# Engineering a nanobody against bacterial small ribosomal subunit protein bS6

Target, bS6: MTKGGKMLNKYESMVVITPTLSEENAKKENESIKDFIKKNGGEILNSDEWGKKRLAYQINKFKEGYYFINYFTLDSTKLTKLDRFYKLHEYVIRNNILTK

Starting nanobody, numbered sequentially: QWQLVESGGGLVQAGGSLRLSCTASGFTVSDYDMGWYRQTAGNEREWVAFIYSNGDTDYADSVKGRFTISRDNAKNTVYLQMNSLKPEDTAVYYCAAGVTRIIAGFSRYTRYWGQGTPVTVSS

Computed backbone of the complex, before any changes:
Amino acid sequence: MTKGGKMLNKYESMVVITPTLSEENAKKENESIKDFIKKNGGEILNSDEWGKKRLAYQINKFKEGYYFINYFTLDSTKLTKLDRFYKLHEYVIRNNILTK
Amino acid sequence: QWQLVESGGGLVQAGGSLRLSCTASGFTVSDYDMGWYRQTAGNEREWVAFIYSNGDTDYADSVKGRFTISRDNAKNTVYLQMNSLKPEDTAVYYCAAGVTRIIAGFSRYTRYWGQGTPVTVSS
């Protein structure tokens, strides 16, 4: 998909937000992520909220948090900005970004 | 053990300047992302300025043009030069080191914090 002459790719990103926030504030943090994507020329295609979950990712550790999956388009040259956005915002404790 | 020690905070009049220092032990500052956050009472801690391991920098919109982050690798120290200070810059300033690990396809970003150094900007 091309927008304004730039190549936009489709991505899926799971974001885990710290369980120390309220559900309301966790949703606000995910809204700011979606706003950042739009500010950088992307489009939000869908957003799933899984709520407060624990997922096993290692043999001896479960990580509780609020799980969101955002589906979006973005110019691939802006992925570093999104990655840094996650790093700057303290309440994002885990993430991935997958090309679709 | 990794340790971060901030210094340089204090009381300053609006329009004045301060330089915060963050000296690290147990690791080399240029190997990691380093940054400053600040927190006012009753509010969430917010990022202020970051210097990434590759030397790129980012600044929050509220401080762009007034604050400069830098590092001195010989002293293993990161600085935040704060100019043209405003009363809304009043906060406790924290130094942080950021470590990325990839675990099962997920990026885990762990932040190591200093003790904080208070800055008060009087009007």

All structures and effects of edits described here were predicted by computation, not measured.

## p.Ile103Val, p.Tyr109Arg and p.Arg111Lys

The first candidate changed the binder's CDR3 loop. Ile103 lay against target Tyr57 and Gln58, Tyr109 against target Lys87, and Arg111 hydrogen-bonded to the target backbone at Tyr86, Lys87, His89 and Glu90. On evaluation, the edits greatly hurt predicted binding. The candidate could not be placed reliably, and no single edit could be blamed.

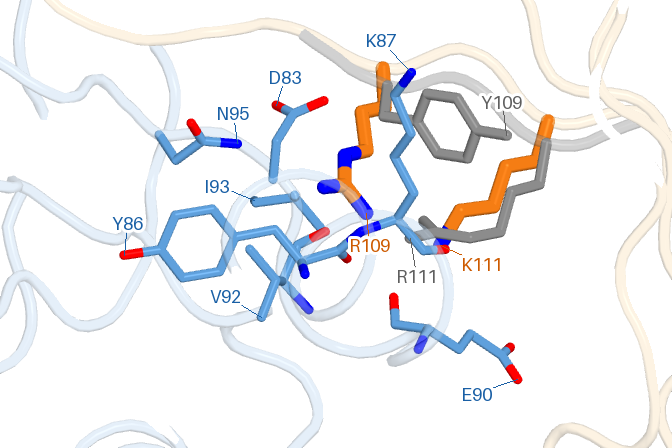
Edits p.Arg111Lys and p.Tyr109Arg overlaid on the earlier pose, with old side chains gray, new ones orange and target residues, including Lys87 and Glu90, blue. Throughout, dashed lines are the polar contacts of just the one model drawn; the text goes by what most predictions agree on, which may be fewer bonds.

## p.Phe106Asn

Phe106, in CDR3, rested on target strand residues Met14 and Asn96. With asparagine, predicted binding came out far weaker than for the running best, still the starting design. No dependable pose emerged to explain why; this interface may have had little contact to spare.

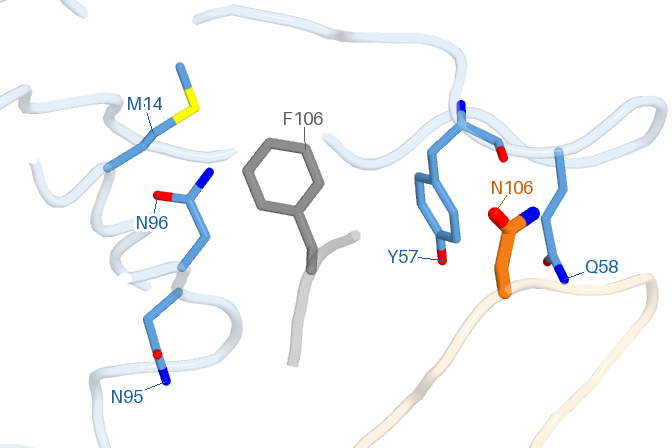
Edit p.Phe106Asn overlaid on the earlier pose, near target Met14 and Asn96.

## p.Arg111Tyr

Binder Arg111 held the target backbone where a helix runs into a loop. Tyrosine probably impaired binding severely, according to the prediction. Its contacts were uncertain, but a lone hydroxyl seemed unlikely to replace arginine's fan of hydrogen-bond donors.

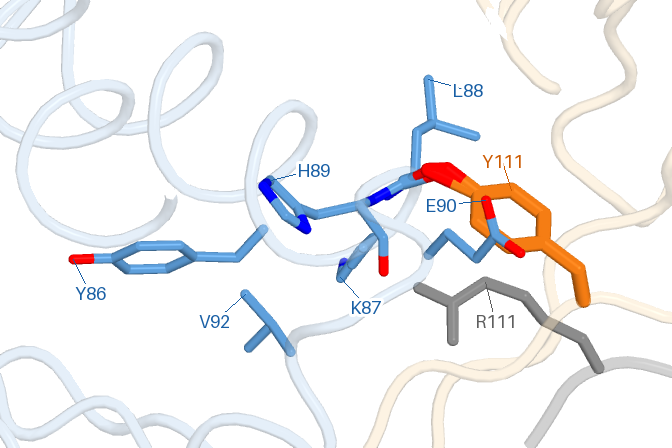
Edit p.Arg111Tyr beside target Tyr86 through Glu90.

## p.Gly98Val

Gly98, in CDR3, made no steady target contact. Valine was evaluated and helped predicted binding, so this candidate became the running best. Val98 touched target Lys87, and binder Asp33 added close contact to its salt bridge with that lysine. The branched side chain plausibly filled empty space beside the lysine's hydrocarbon stem.

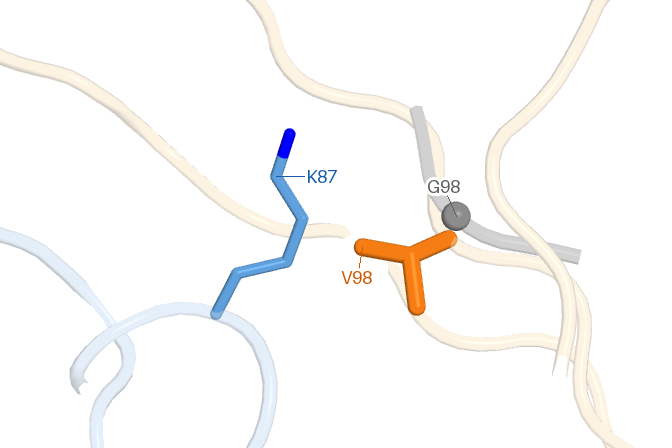
Edit p.Gly98Val beside target Lys87.

## p.Asp56Thr and p.Val98Gly

Asp56, in CDR2, formed a salt bridge with target Arg84, while binder Val98 met Lys87 on the same target helix. With both edits, modelled binding came out far weaker than for the running best. Thr56 hydrogen-bonded to Arg84, and Gly98 lost contact. Removing the charge pair and the packing may both have mattered.

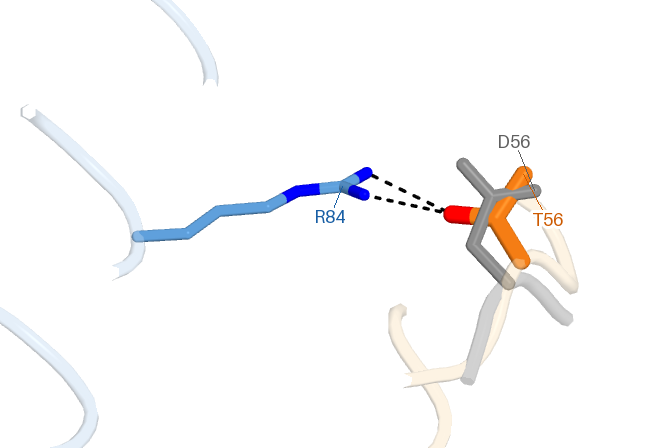
Edit p.Asp56Thr beside target Arg84.

## p.Arg111Ser

Binder Arg111's backbone bonds now extended to target Val92. Serine was predicted to impair binding. It made no lasting target contact, presumably being too short to reach the carbonyls.

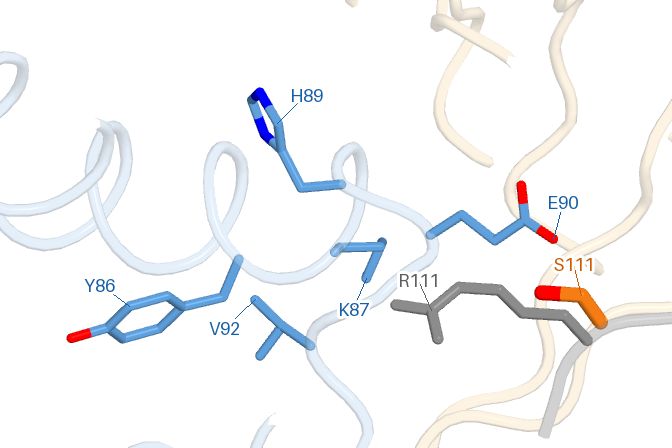
Edit p.Arg111Ser near target Tyr86, Glu90 and Val92.

## p.Thr110Ala

Thr110, in CDR3, hydrogen-bonded to target loop residue Asn60. Alanine, when evaluated, neither helped nor hurt predicted binding and was not kept. The bond disappeared, suggesting that it contributed little.

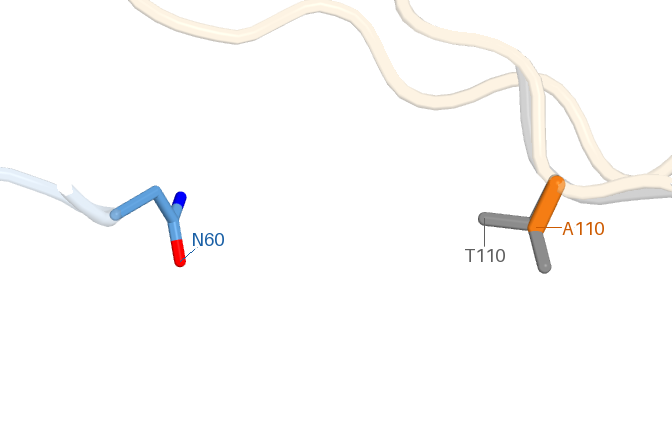
Edit p.Thr110Ala near target Asn60.

## p.Asp33Asn, p.Asp56Asn and p.Arg111Gly

Binder Asp33 (CDR1) and Asp56 paired with target Lys87 and Arg84, respectively, while Arg111 held the target backbone. With these edits, computed binding came out far below the running best. No reliable pose remained. Neutralizing the acids and deleting the arginine side chain could each have contributed.

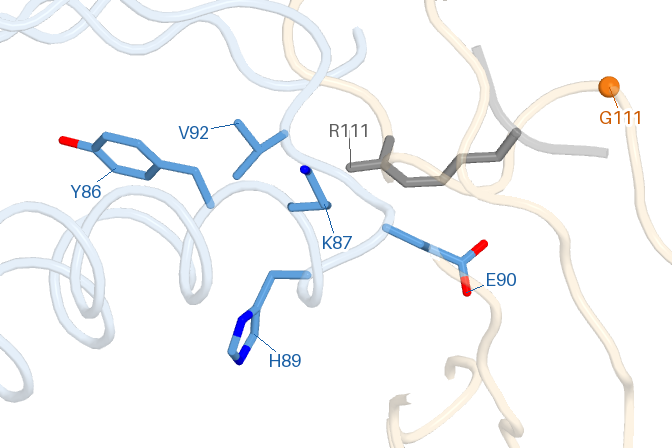
Edit p.Arg111Gly overlaid on the earlier pose, near target His89 and Glu90.

## p.Tyr52Ile, p.Gly105Ser and p.Phe106Gln

Tyr52, in CDR2, leaned on target Arg84. In CDR3, Gly105 grazed target Asn95 and Asn96, and Phe106 covered those residues plus Met14 and Arg94. Together the edits probably made no difference to predicted binding, and none was retained.

Ile52 and Ser105 made only glancing contact, and binder Asp56 lost its salt bridge. Gln106 hydrogen-bonded to target Arg94 and binder Phe50 reached target Lys87, perhaps compensating.

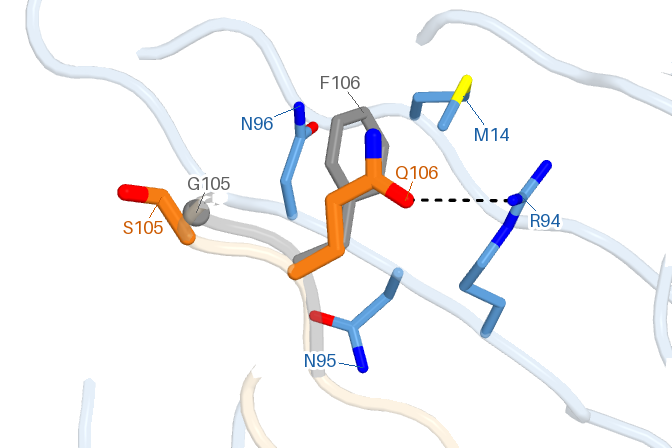
Edits p.Phe106Gln and p.Gly105Ser near target Arg94 through Asn96.

## p.Tyr52Trp

Binder Tyr52, against target Arg84, received a larger ring system. Evaluation showed neither help nor harm to predicted binding, so tyrosine stayed. Trp52 touched target Arg84, Lys87 and Leu88, but binder Asp33 and Val98 lost their packing against Lys87, apparently an even trade.

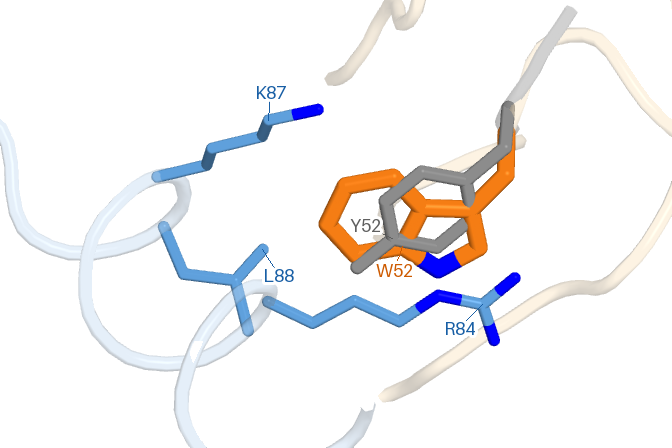
Edit p.Tyr52Trp beside target Arg84, Lys87 and Leu88.

## p.Tyr109Asp and p.Arg111His

Binder Tyr109 nestled among target Tyr86, Lys87, Val92 and Ile93, hydrogen-bonding to Asn95 and the Ile93 backbone. Binder Arg111 held the adjoining target loop. With both replaced, expected binding came out far weaker than for the running best. The pose was unresolved; the shorter side chains may have sacrificed both aromatic packing and hydrogen-bonding reach.

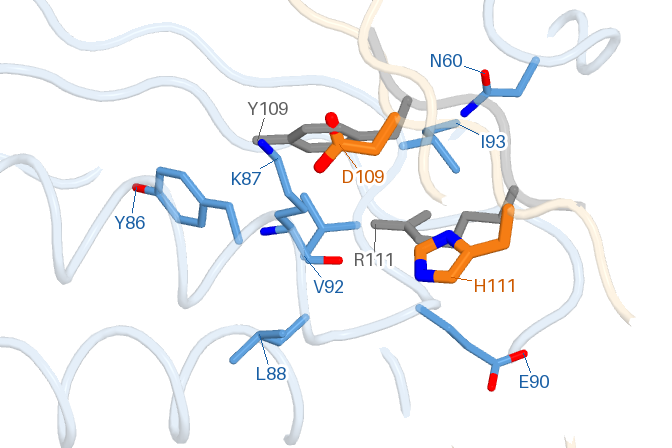
Edits p.Tyr109Asp and p.Arg111His overlaid on the earlier pose, near target Tyr86, Glu90 and Ile93.

## p.Thr57Leu, p.Val98Ile and p.Phe106His

Binder Thr57, in CDR2, had no steady partner, Val98 touched target Lys87, and Phe106 lay across target Met14 and Arg94 through Asn96. The combination probably improved binding, as modelled, and became the running best.

Leu57 still lacked a partner, and Ile98 kept the lysine contact. His106 left Met14 but stayed against the other residues and hydrogen-bonded to Arg94. A polar ring might have suited this polar strand, although its effect was not isolated.

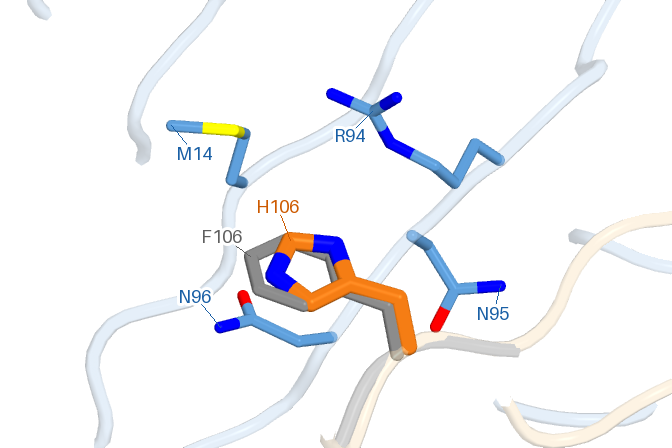
Edit p.Phe106His near target Met14 and Arg94 through Asn96.

## p.Ile98Val

Binder Ile98, against target Lys87, was returned to valine. Predicted binding came out about equal to the running best, which kept isoleucine. Valine made the same contact, suggesting that the preceding gain owed more to binder positions 57 or 106.

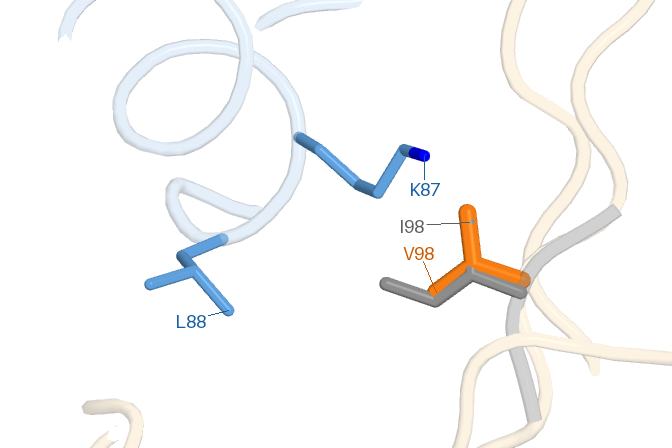
Edit p.Ile98Val beside target Lys87 and Leu88.

## p.Arg108Thr

Arg108, in CDR3, touched and hydrogen-bonded to target Tyr57 but sat near the positive target Lys63. Threonine probably made no difference to computed binding and was not adopted. It met target Ile59, while binder Tyr109 and Thr110 gained hydrogen bonds to target Asn60. These contacts and reduced repulsion may have offset losing Tyr57.

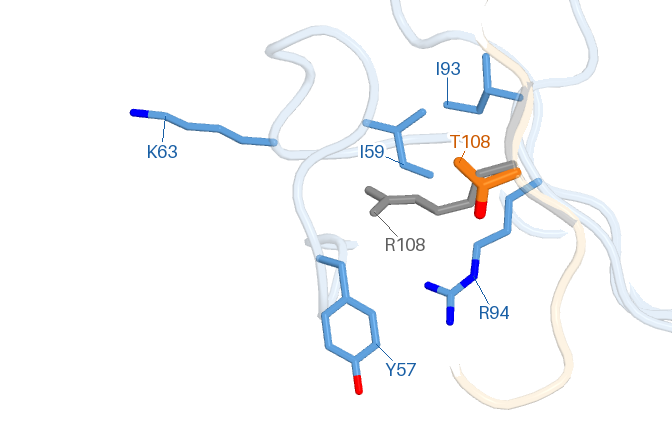
Edit p.Arg108Thr near target Tyr57, Ile59 and Lys63.

## p.Tyr52His, p.Gly105Phe and p.Arg111Tyr

Binder Tyr52 contacted target Arg84, Gly105 skimmed target Asn95 and Asn96, and Arg111 bonded to the target backbone. Evaluated together, the edits badly hurt predicted binding. No trustworthy placement was found. Tyrosine at 111 had been damaging alone, making it a likely contributor.

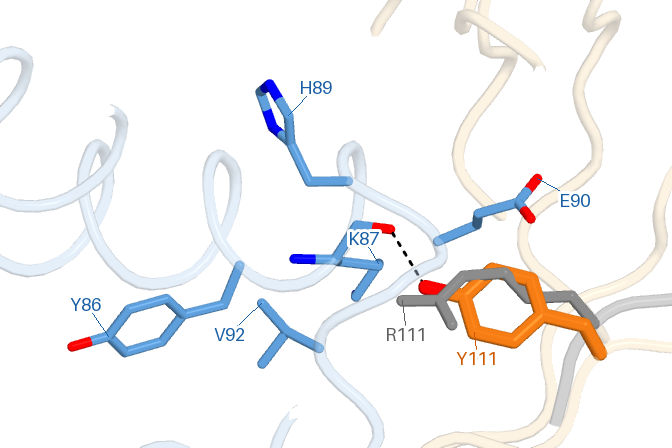
Edit p.Arg111Tyr near target Lys87, His89 and Glu90.

## p.Tyr52Gln, p.Asp56His and p.Ser107Asp

Binder Tyr52 and Asp56 both engaged target Arg84, while Ser107, in CDR3, paired backbone to backbone with target Asn95. With these edits, modelled binding came out weaker than for the running best.

Neither Gln52 nor His56 held Arg84, although binder Asp58 took over the salt bridge. Asp107 kept the backbone bond but sat near the negative target Asp83. Repulsion or lost contacts could have explained the decline.

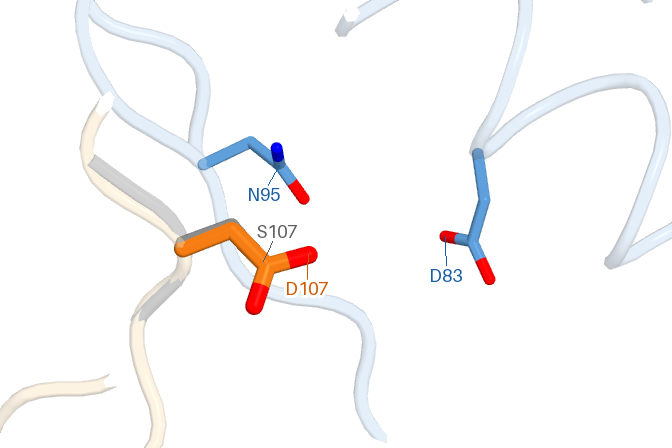
Edit p.Ser107Asp near target Asp83 and Asn95.

## p.Ser107Met, p.Arg108Ser and p.Arg111Lys

These CDR3 positions bonded to target Asn95, Tyr57 and the backbone at the helix end, respectively. The edits were predicted to impair binding. Met107 preserved the backbone pairing, Ser108 only brushed target Ile93 and Arg94, and Lys111 bonded only to target Lys87 and His89. Lysine seemed to supply arginine's charge without its breadth, though the other edits may have shared responsibility.

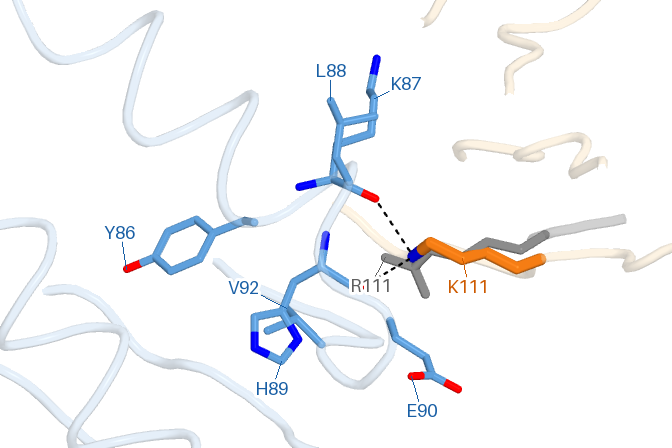
Edit p.Arg111Lys beside target Lys87 and His89.

## p.His106Thr and p.Arg108Asn

Binder His106 lay along target Arg94 through Asn96, and Arg108 held target Tyr57 near Lys63. The pair was evaluated and helped predicted binding, becoming the running best.

Thr106 touched only Arg94. Asn108 fitted against target Tyr57, Ile59 and Arg94, hydrogen-bonding to the tyrosine and arginine, and binder Tyr109 gained a backbone bond to target Asn60. The neutral amide plausibly bridged loop and strand without repulsion, but neither edit was tested alone.

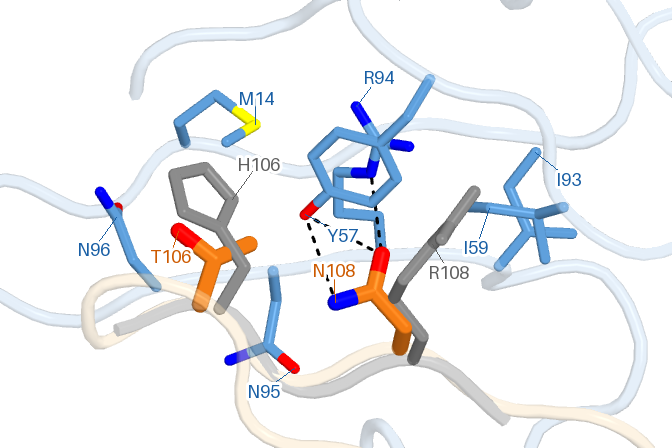
Edits p.Arg108Asn and p.His106Thr near target Tyr57, Ile59 and Arg94.

## p.Arg111Ala

Binder Arg111 still lay against target Glu90 and bonded to the surrounding backbone. With alanine, predicted binding came out far weaker than for the running best. The complex could not be modelled with confidence, consistent with a methyl group's inability to donate hydrogen bonds.

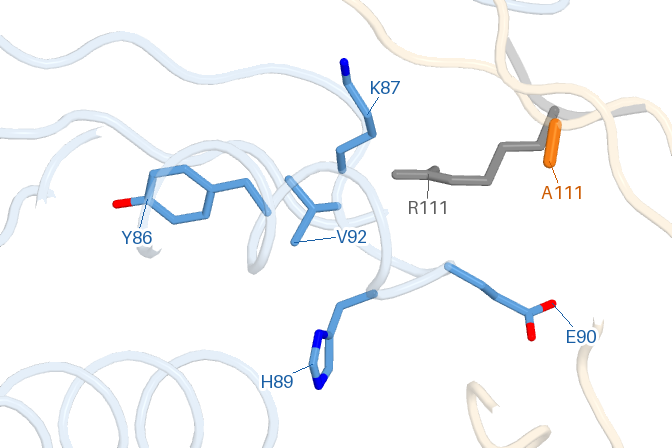
Edit p.Arg111Ala overlaid on the earlier pose, near target Tyr86, Glu90 and Val92.

## p.Thr57Leu, p.Gly98Ile, p.Phe106Thr and p.Arg108Asn together

The overall best design carried these four differences from the start. Its interface was confidently modelled, and its predicted binding was far stronger.

Final sequence: QWQLVESGGGLVQAGGSLRLSCTASGFTVSDYDMGWYRQTAGNEREWVAFIYSNGDLDYADSVKGRFTISRDNAKNTVYLQMNSLKPEDTAVYYCAAIVTRIIAGTSNYTRYWGQGTPVTVSS

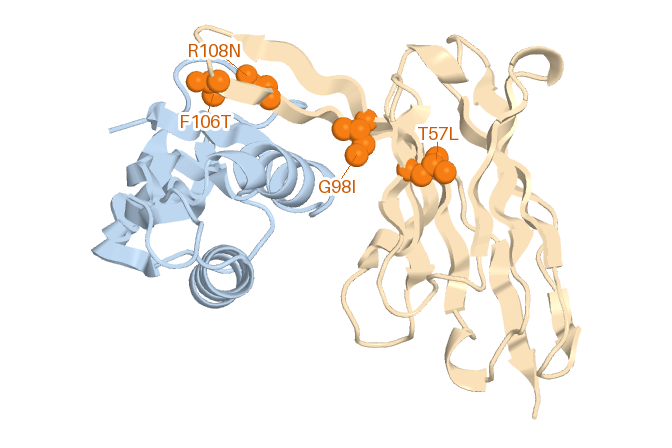
The whole final complex, with the target pale blue, the binder pale orange and side chains differing from the start as orange spheres.

The predictions most clearly favored arginine at binder position 111, donating hydrogen bonds to the target backbone between Tyr86 and Val92. Every candidate replacing it fared worse. Along the target helix, they favored valine or isoleucine at binder position 98, against Lys87. The best design also retained Asp33 and Asp56 opposite the helix's positive charges and aromatic Tyr109 between helix and strand, though these were edited only in combinations. Framework Tyr37 and Trp47 against target Leu88, and Arg45 against target Glu90, went untested.

Near target Arg94, the predictions favored the compact, neutral pair Thr106 and Asn108, flanking Ser107's backbone bond. Binder positions 52 and 110 tolerated some change. Choices to avoid were any replacement of Arg111, glycine at 98, asparagine at 106 (at least in the starting design) and, more tentatively, an acid at 107 beside target Asp83.